# What the Medusavirus DUF2493 Domain-Containing Protein Asks of a Minibinder

The target is the DUF2493 domain-containing protein from Acanthamoeba castellanii medusavirus.

Target sequence: MLSSWITKKAAPPVKVAIVGGREFADKARLYEVMDDLALKHKIALVVSGGATGADTFGAEWAKDRGIATRIFIAEWKKYGRKAGIIRNGQIVDAATMLVAFWDGKSPGTKNSIQRAEKKKIPVIIEHY

Starting binder sequence: QRFNFSEEEERELRELFRAVIAGDDAAYDAFVALVARLGVDEQDAMDYFYDLYEEEEEREAAQ

Structures and binding effects alike are computed: they come from a structure prediction model and its scoring of the interface, not from measurements.

## 1. M46Q

Problem: Met46 sits on the binder's helix 3, where it packs against the target's Trp76. What happens when M46Q puts a polar side chain there?

Solution: The swap is predicted to weaken binding, so Met46 stays. Met46 offers Trp76 a greasy, flexible surface, whereas the model finds no reliable placement for Gln46. A likely reason is that the polar amide is a poorer partner for the broad aromatic face of Trp76.

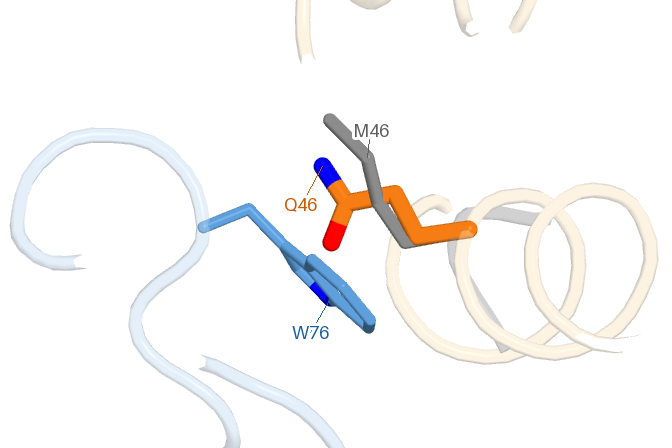
Close-up of M46Q, with the old side chain in gray, the new one in orange and the target's Trp76 in blue. Each close-up shows one of several predicted models, with close polar atoms joined by dashes; only those that persist from model to model count as bonds in the text.

## 2. L38R

Problem: Leu38 lies on the binder's helix 2 and has no lasting contact with the target. Does L38R, which trades a greasy side chain for a long, positively charged one, change anything?

Solution: Predicted binding is essentially unchanged, and the working design keeps Leu38. Arg38 finds no lasting target contact either. The position probably matters little to binding because it lies away from the interface.

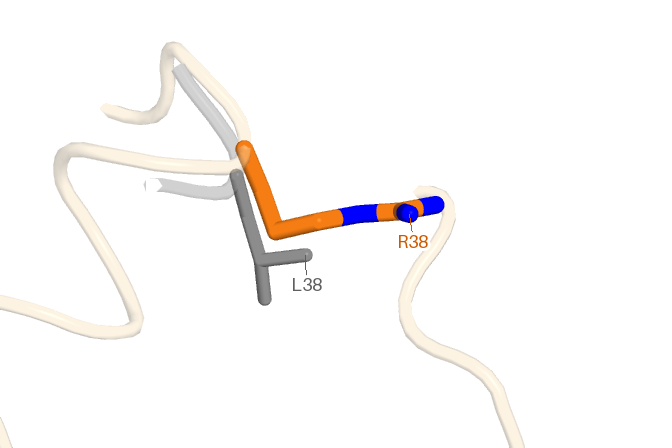
Close-up of L38R, where no target residue is close enough to be drawn.

## 3. Q43R

Problem: Gln43, on helix 3 of the binder, packs on the target's Ile73. Its side chain also hydrogen-bonds to the backbone of Ala74 and to Trp76. Can the larger, charged arginine of Q43R take over?

Solution: Predicted binding is weaker with Arg43, and the swap is dropped. The model gives the new side chain no dependable position, so none of the three old contacts can be counted on. Gln43 is neutral and compact enough to combine packing with hydrogen bonds, a balance that a longer, charged side chain may upset.

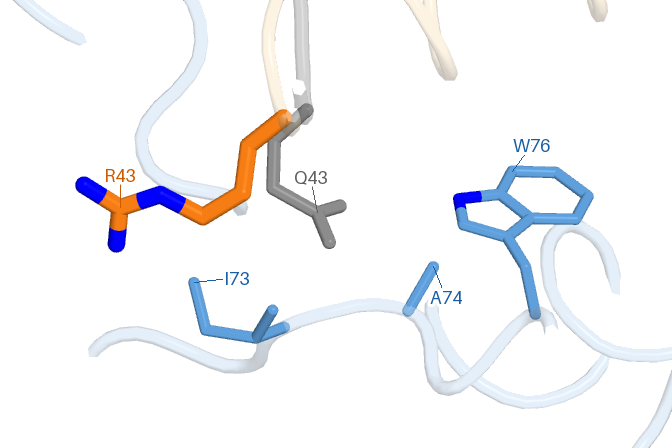
Close-up of Q43R beside the target's Ile73, Ala74 and Trp76.

## 4. V20I and D51E

Problem: Two conservative swaps come together. V20I enlarges a greasy residue on helix 1 that only grazes the target's Trp76 and Gly80. D51E lengthens an acid on helix 3 that forms a salt bridge with the target's Arg22. Does the extra length help?

Solution: The pair leaves predicted binding about where it was, and neither swap is kept. Each preserves the character of its side chain, greasy at 20 and negative at 51, which may be why so little changes. Neither new residue is placed with confidence, so the contacts cannot settle the matter.

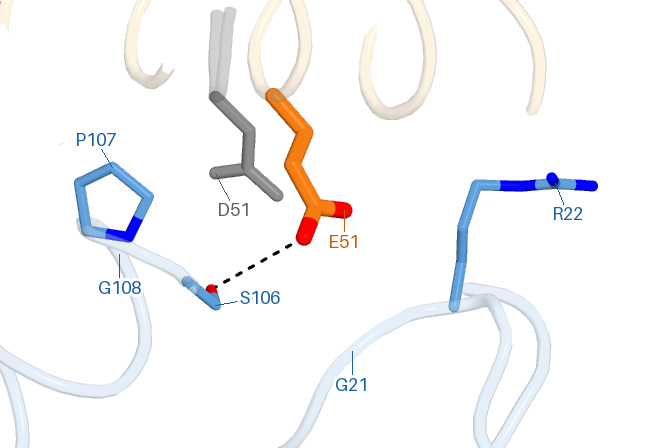
Close-up of D51E with the target's Gly21, Arg22, Ser106, Pro107 and Gly108.

## 5. F17H and I21V

Problem: Both swaps fall on the binder's helix 1. Phe17 packs on the target's Trp76. Ile21 packs on Gly80 and Arg81 and shares a backbone-to-backbone hydrogen bond with Arg81. How does the interface take F17H and I21V together?

Solution: Together they are predicted to weaken binding, and the working design keeps Phe17 and Ile21. Neither His17 nor Val21 has a trustworthy position in the model. Histidine is more polar than phenylalanine and may suit Trp76 less well, but the trial does not separate the two swaps.

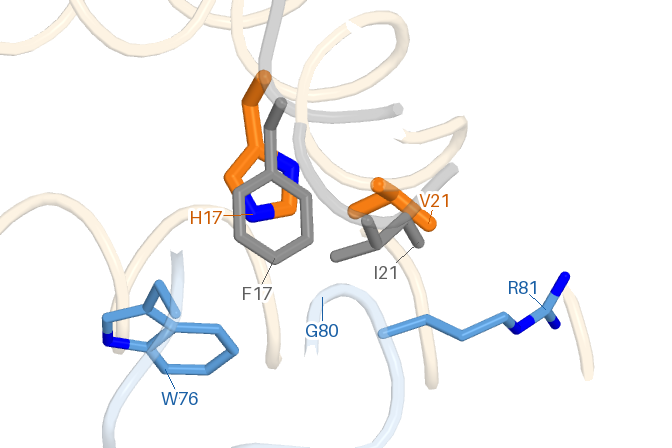
Close-up of F17H and I21V near the target's Trp76, Gly80 and Arg81.

## 6. Q1L, Y53F and E54W

Problem: Q1L changes a loop residue with no lasting target contact. Y53F removes a hydroxyl from a helix 3 residue that lightly touches the target's Arg81. E54W replaces an acid that packs on Pro107 and hydrogen-bonds to the backbone of Gly108. What do the three do together?

Solution: Predicted binding is stronger, and all three swaps enter the working design. Trp54 gives up the hydrogen bond but packs across Ile85, Pro107, Gly108 and Asn111. Leu1 now grazes Arg22 and Glu23, while Phe53 touches Arg81 as lightly as Tyr53 did. Nearby, Tyr50 gains a hydrogen bond to the backbone of Arg81, and Asp47 loses its packing on Arg22. The broad surface of Trp54 is a plausible source of the gain, though no single swap can claim it.

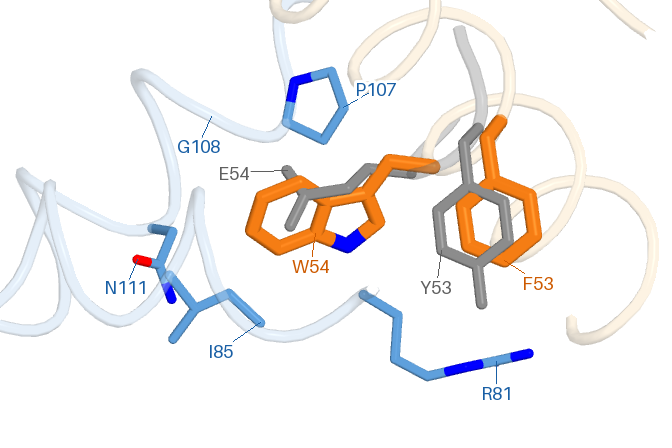
Close-up of Y53F and E54W with the target's Arg81, Ile85, Pro107, Gly108 and Asn111.

## 7. F3Y, D47E and Y50F

Problem: F3Y adds a hydroxyl to a loop residue without a lasting target contact. D47E lengthens an acid that forms a salt bridge with the target's Arg87. Y50F strips the hydroxyl from a residue that packs on Trp76 and Gly84 and hydrogen-bonds to the backbone of Arg81. Where does the balance fall?

Solution: The trio makes no clear difference to predicted binding, and none of it is carried forward. Glu47 keeps the salt bridge and adds packing on Ala51 and Trp76. Phe50 keeps its packing but, without a hydroxyl, loses the hydrogen bond. Tyr3 merely brushes Thr52. Gains and losses may cancel, but the trial cannot show which swap does what.

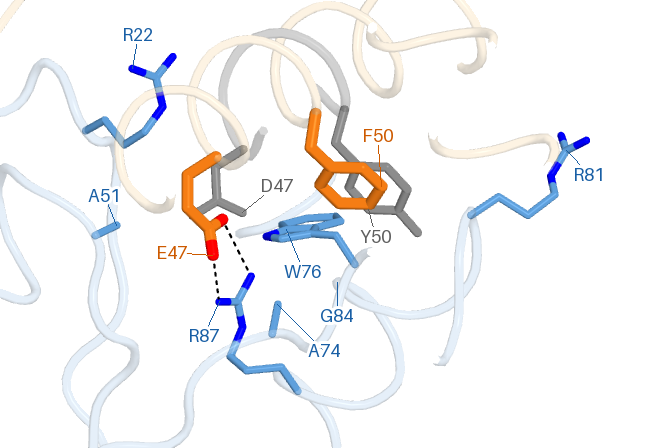
Close-up of D47E and Y50F among target residues including Ala51, Trp76, Arg81, Gly84 and Arg87.

## 8. Y28R and F53L

Problem: Tyr28, on the binder's helix 2, packs on the target's Lys77, and Phe53, on helix 3, lightly touches Arg81. What follows from Y28R and F53L?

Solution: This pair is predicted to weaken binding severely, so Tyr28 and Phe53 remain. Neither replacement gets a reliable position. Arg28 would bring a positive charge toward the positive Lys77, and that repulsion may contribute. How much F53L adds is unknown.

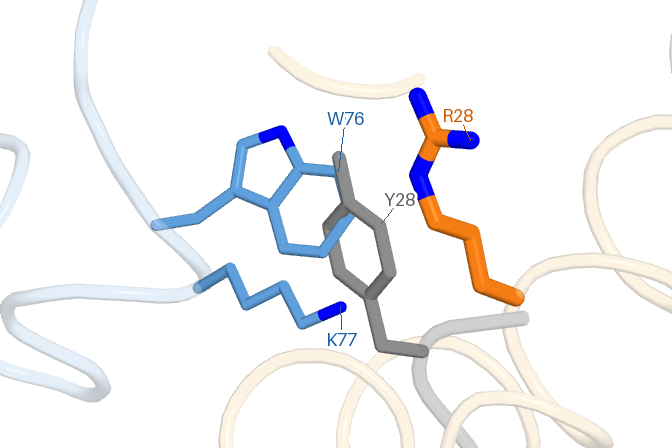
Close-up of Y28R beside the target's Trp76 and Lys77.

## 9. D47E

Problem: Asp47 forms a salt bridge with the target's Arg87 from helix 3. What does D47E do when it is the only swap?

Solution: On its own, D47E is predicted to strengthen binding, and Glu47 joins the working design. It holds the salt bridge with Arg87 and also packs on Trp76, while neighboring Tyr50 gains a hydrogen bond to the backbone of Gly84. The longer side chain probably lets one residue serve both partners. In trial 7, the same swap brought no net gain alongside F3Y and Y50F, so its companions there seem to have offset it.

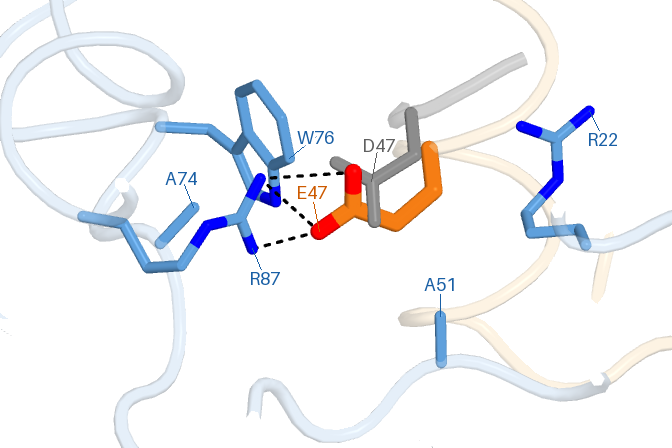
Close-up of D47E with the target's Arg22, Ala51, Ala74, Trp76 and Arg87.

## 10. Y50W and W54L

Problem: Two helix 3 positions change size in opposite directions. Tyr50 packs on the target's Trp76 and Gly84 and hydrogen-bonds to the backbones of Arg81 and Gly84. Trp54 covers Ile85, Pro107, Gly108 and Asn111. Can Y50W and W54L redistribute that bulk?

Solution: Predicted binding is stronger with both swaps, and both are kept. Trp50 gives up the two hydrogen bonds but packs on Trp76, Gly84, Ile85 and Gly108, while Leu54 retains only Pro107. Asp44 now packs on Arg22, and Asp51 gains a hydrogen bond to Ser106 and packing on Pro107. In exchange, Glu47 loses its packing on Trp76. The larger aromatic surface at 50 may outweigh the losses, but the swaps are not tested apart.

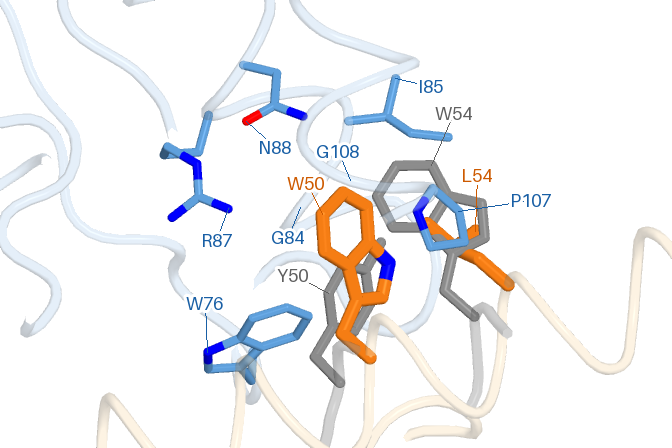
Close-up of Y50W and W54L with target residues including Trp76, Gly84, Ile85, Pro107 and Gly108.

## 11. D51E

Problem: Asp51 now has a salt bridge with the target's Arg22, hydrogen bonds to Ser106 and to the backbone of Gly108, and packing on Pro107. Does D51E, tried here alone, improve on that?

Solution: The swap is predicted to strengthen binding, and Glu51 is carried forward. It keeps both hydrogen bonds but loses the salt bridge and the packing on Pro107. Nearby, Gln43 hydrogen-bonds to Trp76 and Glu47 packs on Trp76 again. Glu51's own contacts do not explain the gain; the changes around Trp76 might. In trial 4, D51E came with V20I in an earlier design and made no clear difference, so its value may depend on its surroundings.

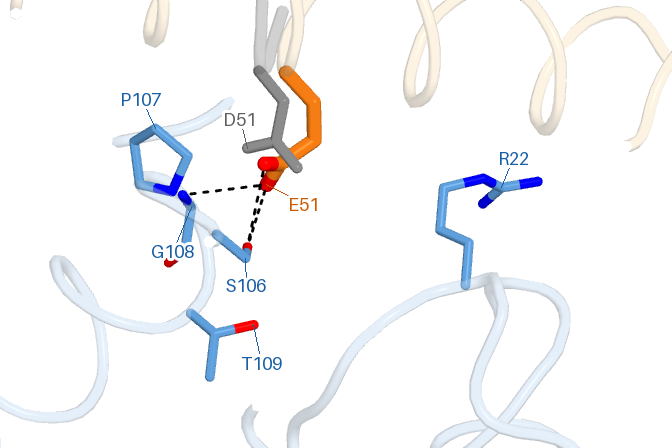
Close-up of D51E with the target's Arg22, Ser106, Pro107, Gly108 and Thr109.

## 12. Q43F and E58Q

Problem: Gln43 packs on the target's Ile73 and hydrogen-bonds to Trp76. Glu58, further along helix 3, packs on Pro107 and forms a salt bridge with Lys110. What do Q43F and E58Q do to these contacts?

Solution: Predicted binding is much weaker, and both swaps are rejected. Phe43 packs on Ile73 and Gly50 but has no polar group to hydrogen-bond to Trp76. Gln58 still packs on Pro107, but being neutral, it cannot keep the salt bridge. Glu47 also loses its packing on Trp76. Lost polar contacts are a reasonable explanation, with the share of each swap unresolved.

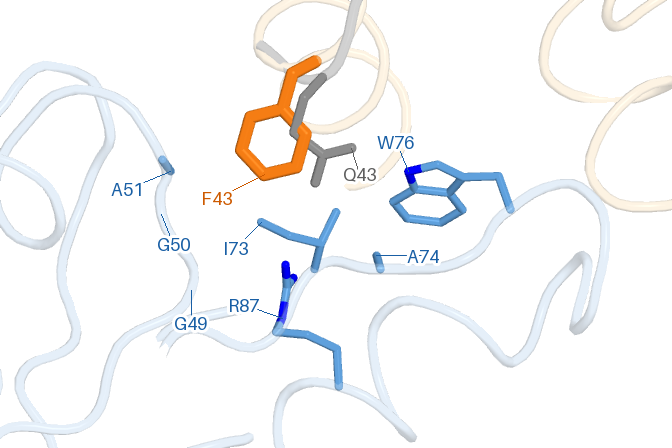
Close-up of Q43F with target residues including Gly50, Ile73, Ala74 and Trp76.

## 13. Y28P and W50L

Problem: Tyr28 packs on the target's Lys77 from helix 2, and Trp50 packs on Trp76, Gly84, Ile85 and Gly108 from helix 3. Can Y28P and W50L stand in for these two aromatics?

Solution: The two swaps are predicted to weaken binding greatly, and the working design keeps both aromatics. Neither Pro28 nor Leu50 is placed reliably. Proline tends to disturb helices and leucine offers less surface than tryptophan, so either swap could be responsible.

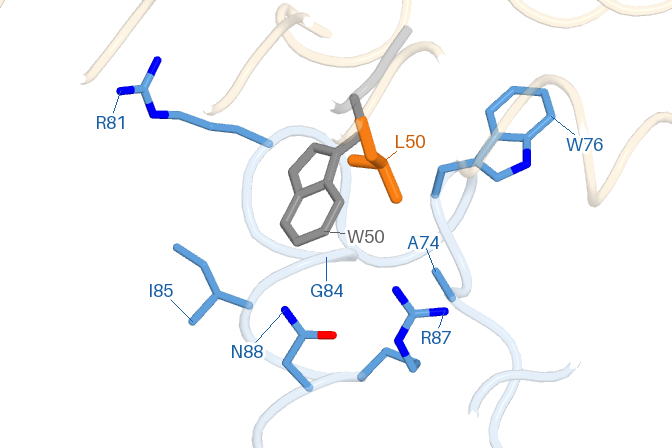
Close-up of W50L with target residues including Trp76, Arg81, Gly84, Ile85 and Asn88.

## 14. R2A and I21A

Problem: Arg2, in the binder's opening loop, packs on the target's Thr52 but sits near Arg22, which has the same charge. Ile21 packs on Gly80 and Arg81 and shares a backbone-to-backbone hydrogen bond with Arg81. What happens when R2A and I21A trim both to alanine?

Solution: Predicted binding is stronger, and both alanines are adopted. Ala2 has no lasting target contact, while Ala21 keeps the backbone hydrogen bond and its packing on Arg81. Elsewhere, Leu1 gains a hydrogen bond from its backbone to Arg22, Tyr28 packs on Trp76, and Asp29 forms a salt bridge with Lys77. Relief of the like-charge clash at Arg22 may help, but the contribution of each swap is unknown.

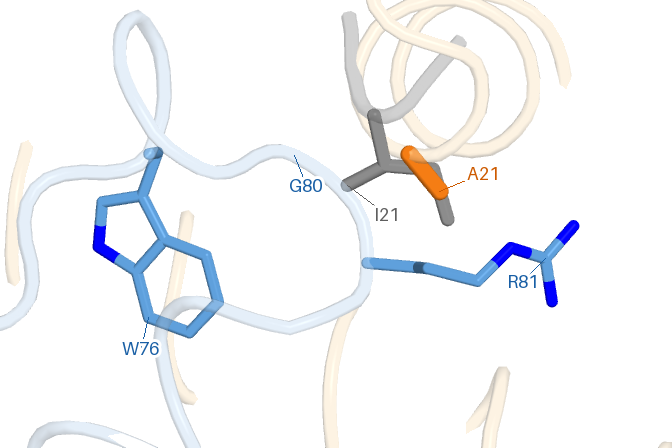
Close-up of I21A with the target's Trp76, Gly80 and Arg81.

## 15. D25E, E47D and E51W

Problem: Asp25 packs on the target's Lys77 from helix 2. On helix 3, Glu47 packs on Trp76 and pairs with Arg87, and Glu51 hydrogen-bonds to Ser106 and to the backbone of Gly108. How do D25E, E47D and E51W fare together?

Solution: The trio is predicted to weaken binding sharply, and all three original residues stay. None of the new side chains has a dependable position. Trp51 lacks the acid group that Glu51 uses for its hydrogen bonds, and Asp47 is shorter than Glu47. Either could matter, and the trial does not say which does.

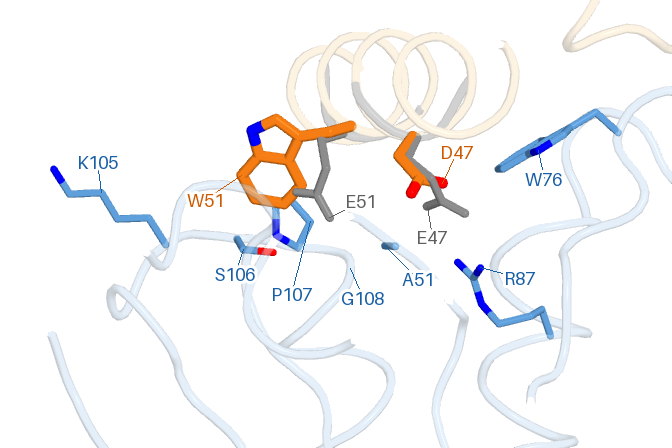
Close-up of E47D and E51W, with the variant laid onto the earlier design's pose, near target residues including Trp76, Arg87, Ser106 and Gly108.

## 16. A21F, Q43H and E55Q

Problem: Ala21 packs on the target's Arg81 and shares a backbone hydrogen bond with it. Gln43 packs on Ile73 and hydrogen-bonds to Trp76 and to the backbone of Ala74. Glu55 packs on Pro107. What do A21F, Q43H and E55Q change?

Solution: Predicted binding is far weaker, and none of the three is kept. Phe21 packs on Trp76 and Arg81 but loses the backbone hydrogen bond. His43 retains only the packing on Ile73, while Gln55 still packs on Pro107. Asp44 gains a hydrogen bond to the backbone of Thr52, evidently too little to compensate. The lost hydrogen bonds are the likeliest cause, though the swaps remain unseparated.

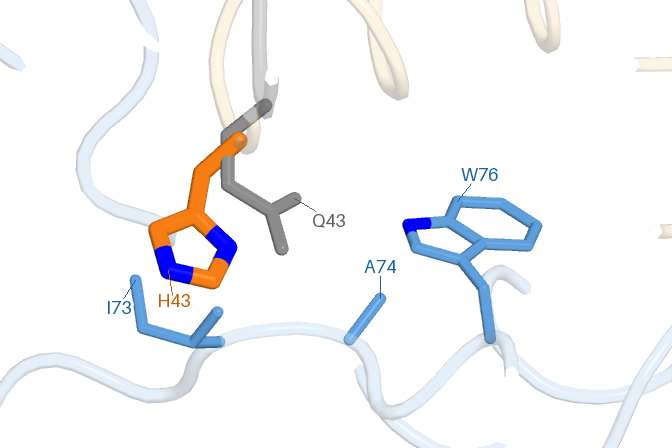
Close-up of Q43H with the target's Ile73, Ala74 and Trp76.

## The final design

The best design is the one reached in trial 14. It carries Q1L, R2A, I21A, D47E, Y50W, D51E, Y53F and E54L relative to the start, and its predicted binding is far stronger.

Final binder sequence: LAFNFSEEEERELRELFRAVAAGDDAAYDAFVALVARLGVDEQDAMEYFWELFLEEEEREAAQ

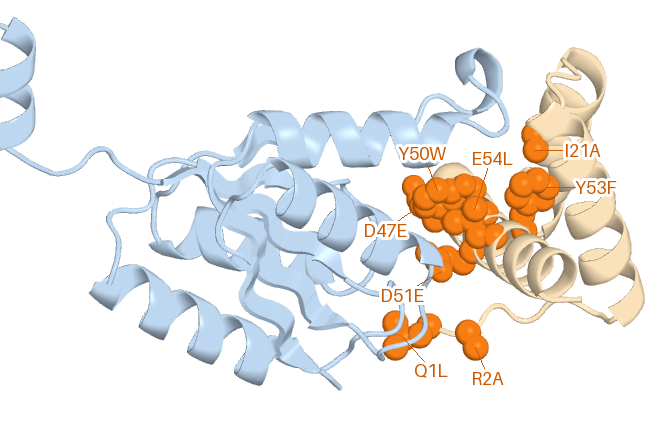
The whole final complex, with the target in pale blue, the binder in pale orange and the side chains that differ from the start as orange spheres.

## What this target wants from a binder

The predictions favor a binder whose helix 3 carries most of the interface, centered on the target's Trp76. Met46 suits that surface better than glutamine does. Phe17 and Trp50 also pack there, and the trials that replace them lose predicted binding, though always with a second swap present.

Position 43 favors glutamine, which combines packing on Ile73 with hydrogen bonds. Arginine weakens predicted binding on its own; phenylalanine and histidine do so in company. Position 47 favors glutamate, long enough to reach both Trp76 and Arg87. Position 51 also favors glutamate in the later design, for reasons the contacts leave open.

Near Lys77, the predictions favor Tyr28 along with the acids Asp25 and Asp29; arginine or proline at 28 appears only in much weaker pairs. Near Pro107, Leu54 is sufficient once Trp50 is present, and Glu58 adds a salt bridge with Lys110. At position 21, a small alanine looks favorable and phenylalanine risky, but neither is tested alone.

What to avoid, on these predictions, is extra positive charge near Arg22 or Lys77, and any swap at position 43 that gives up its hydrogen bonds for bulk or charge.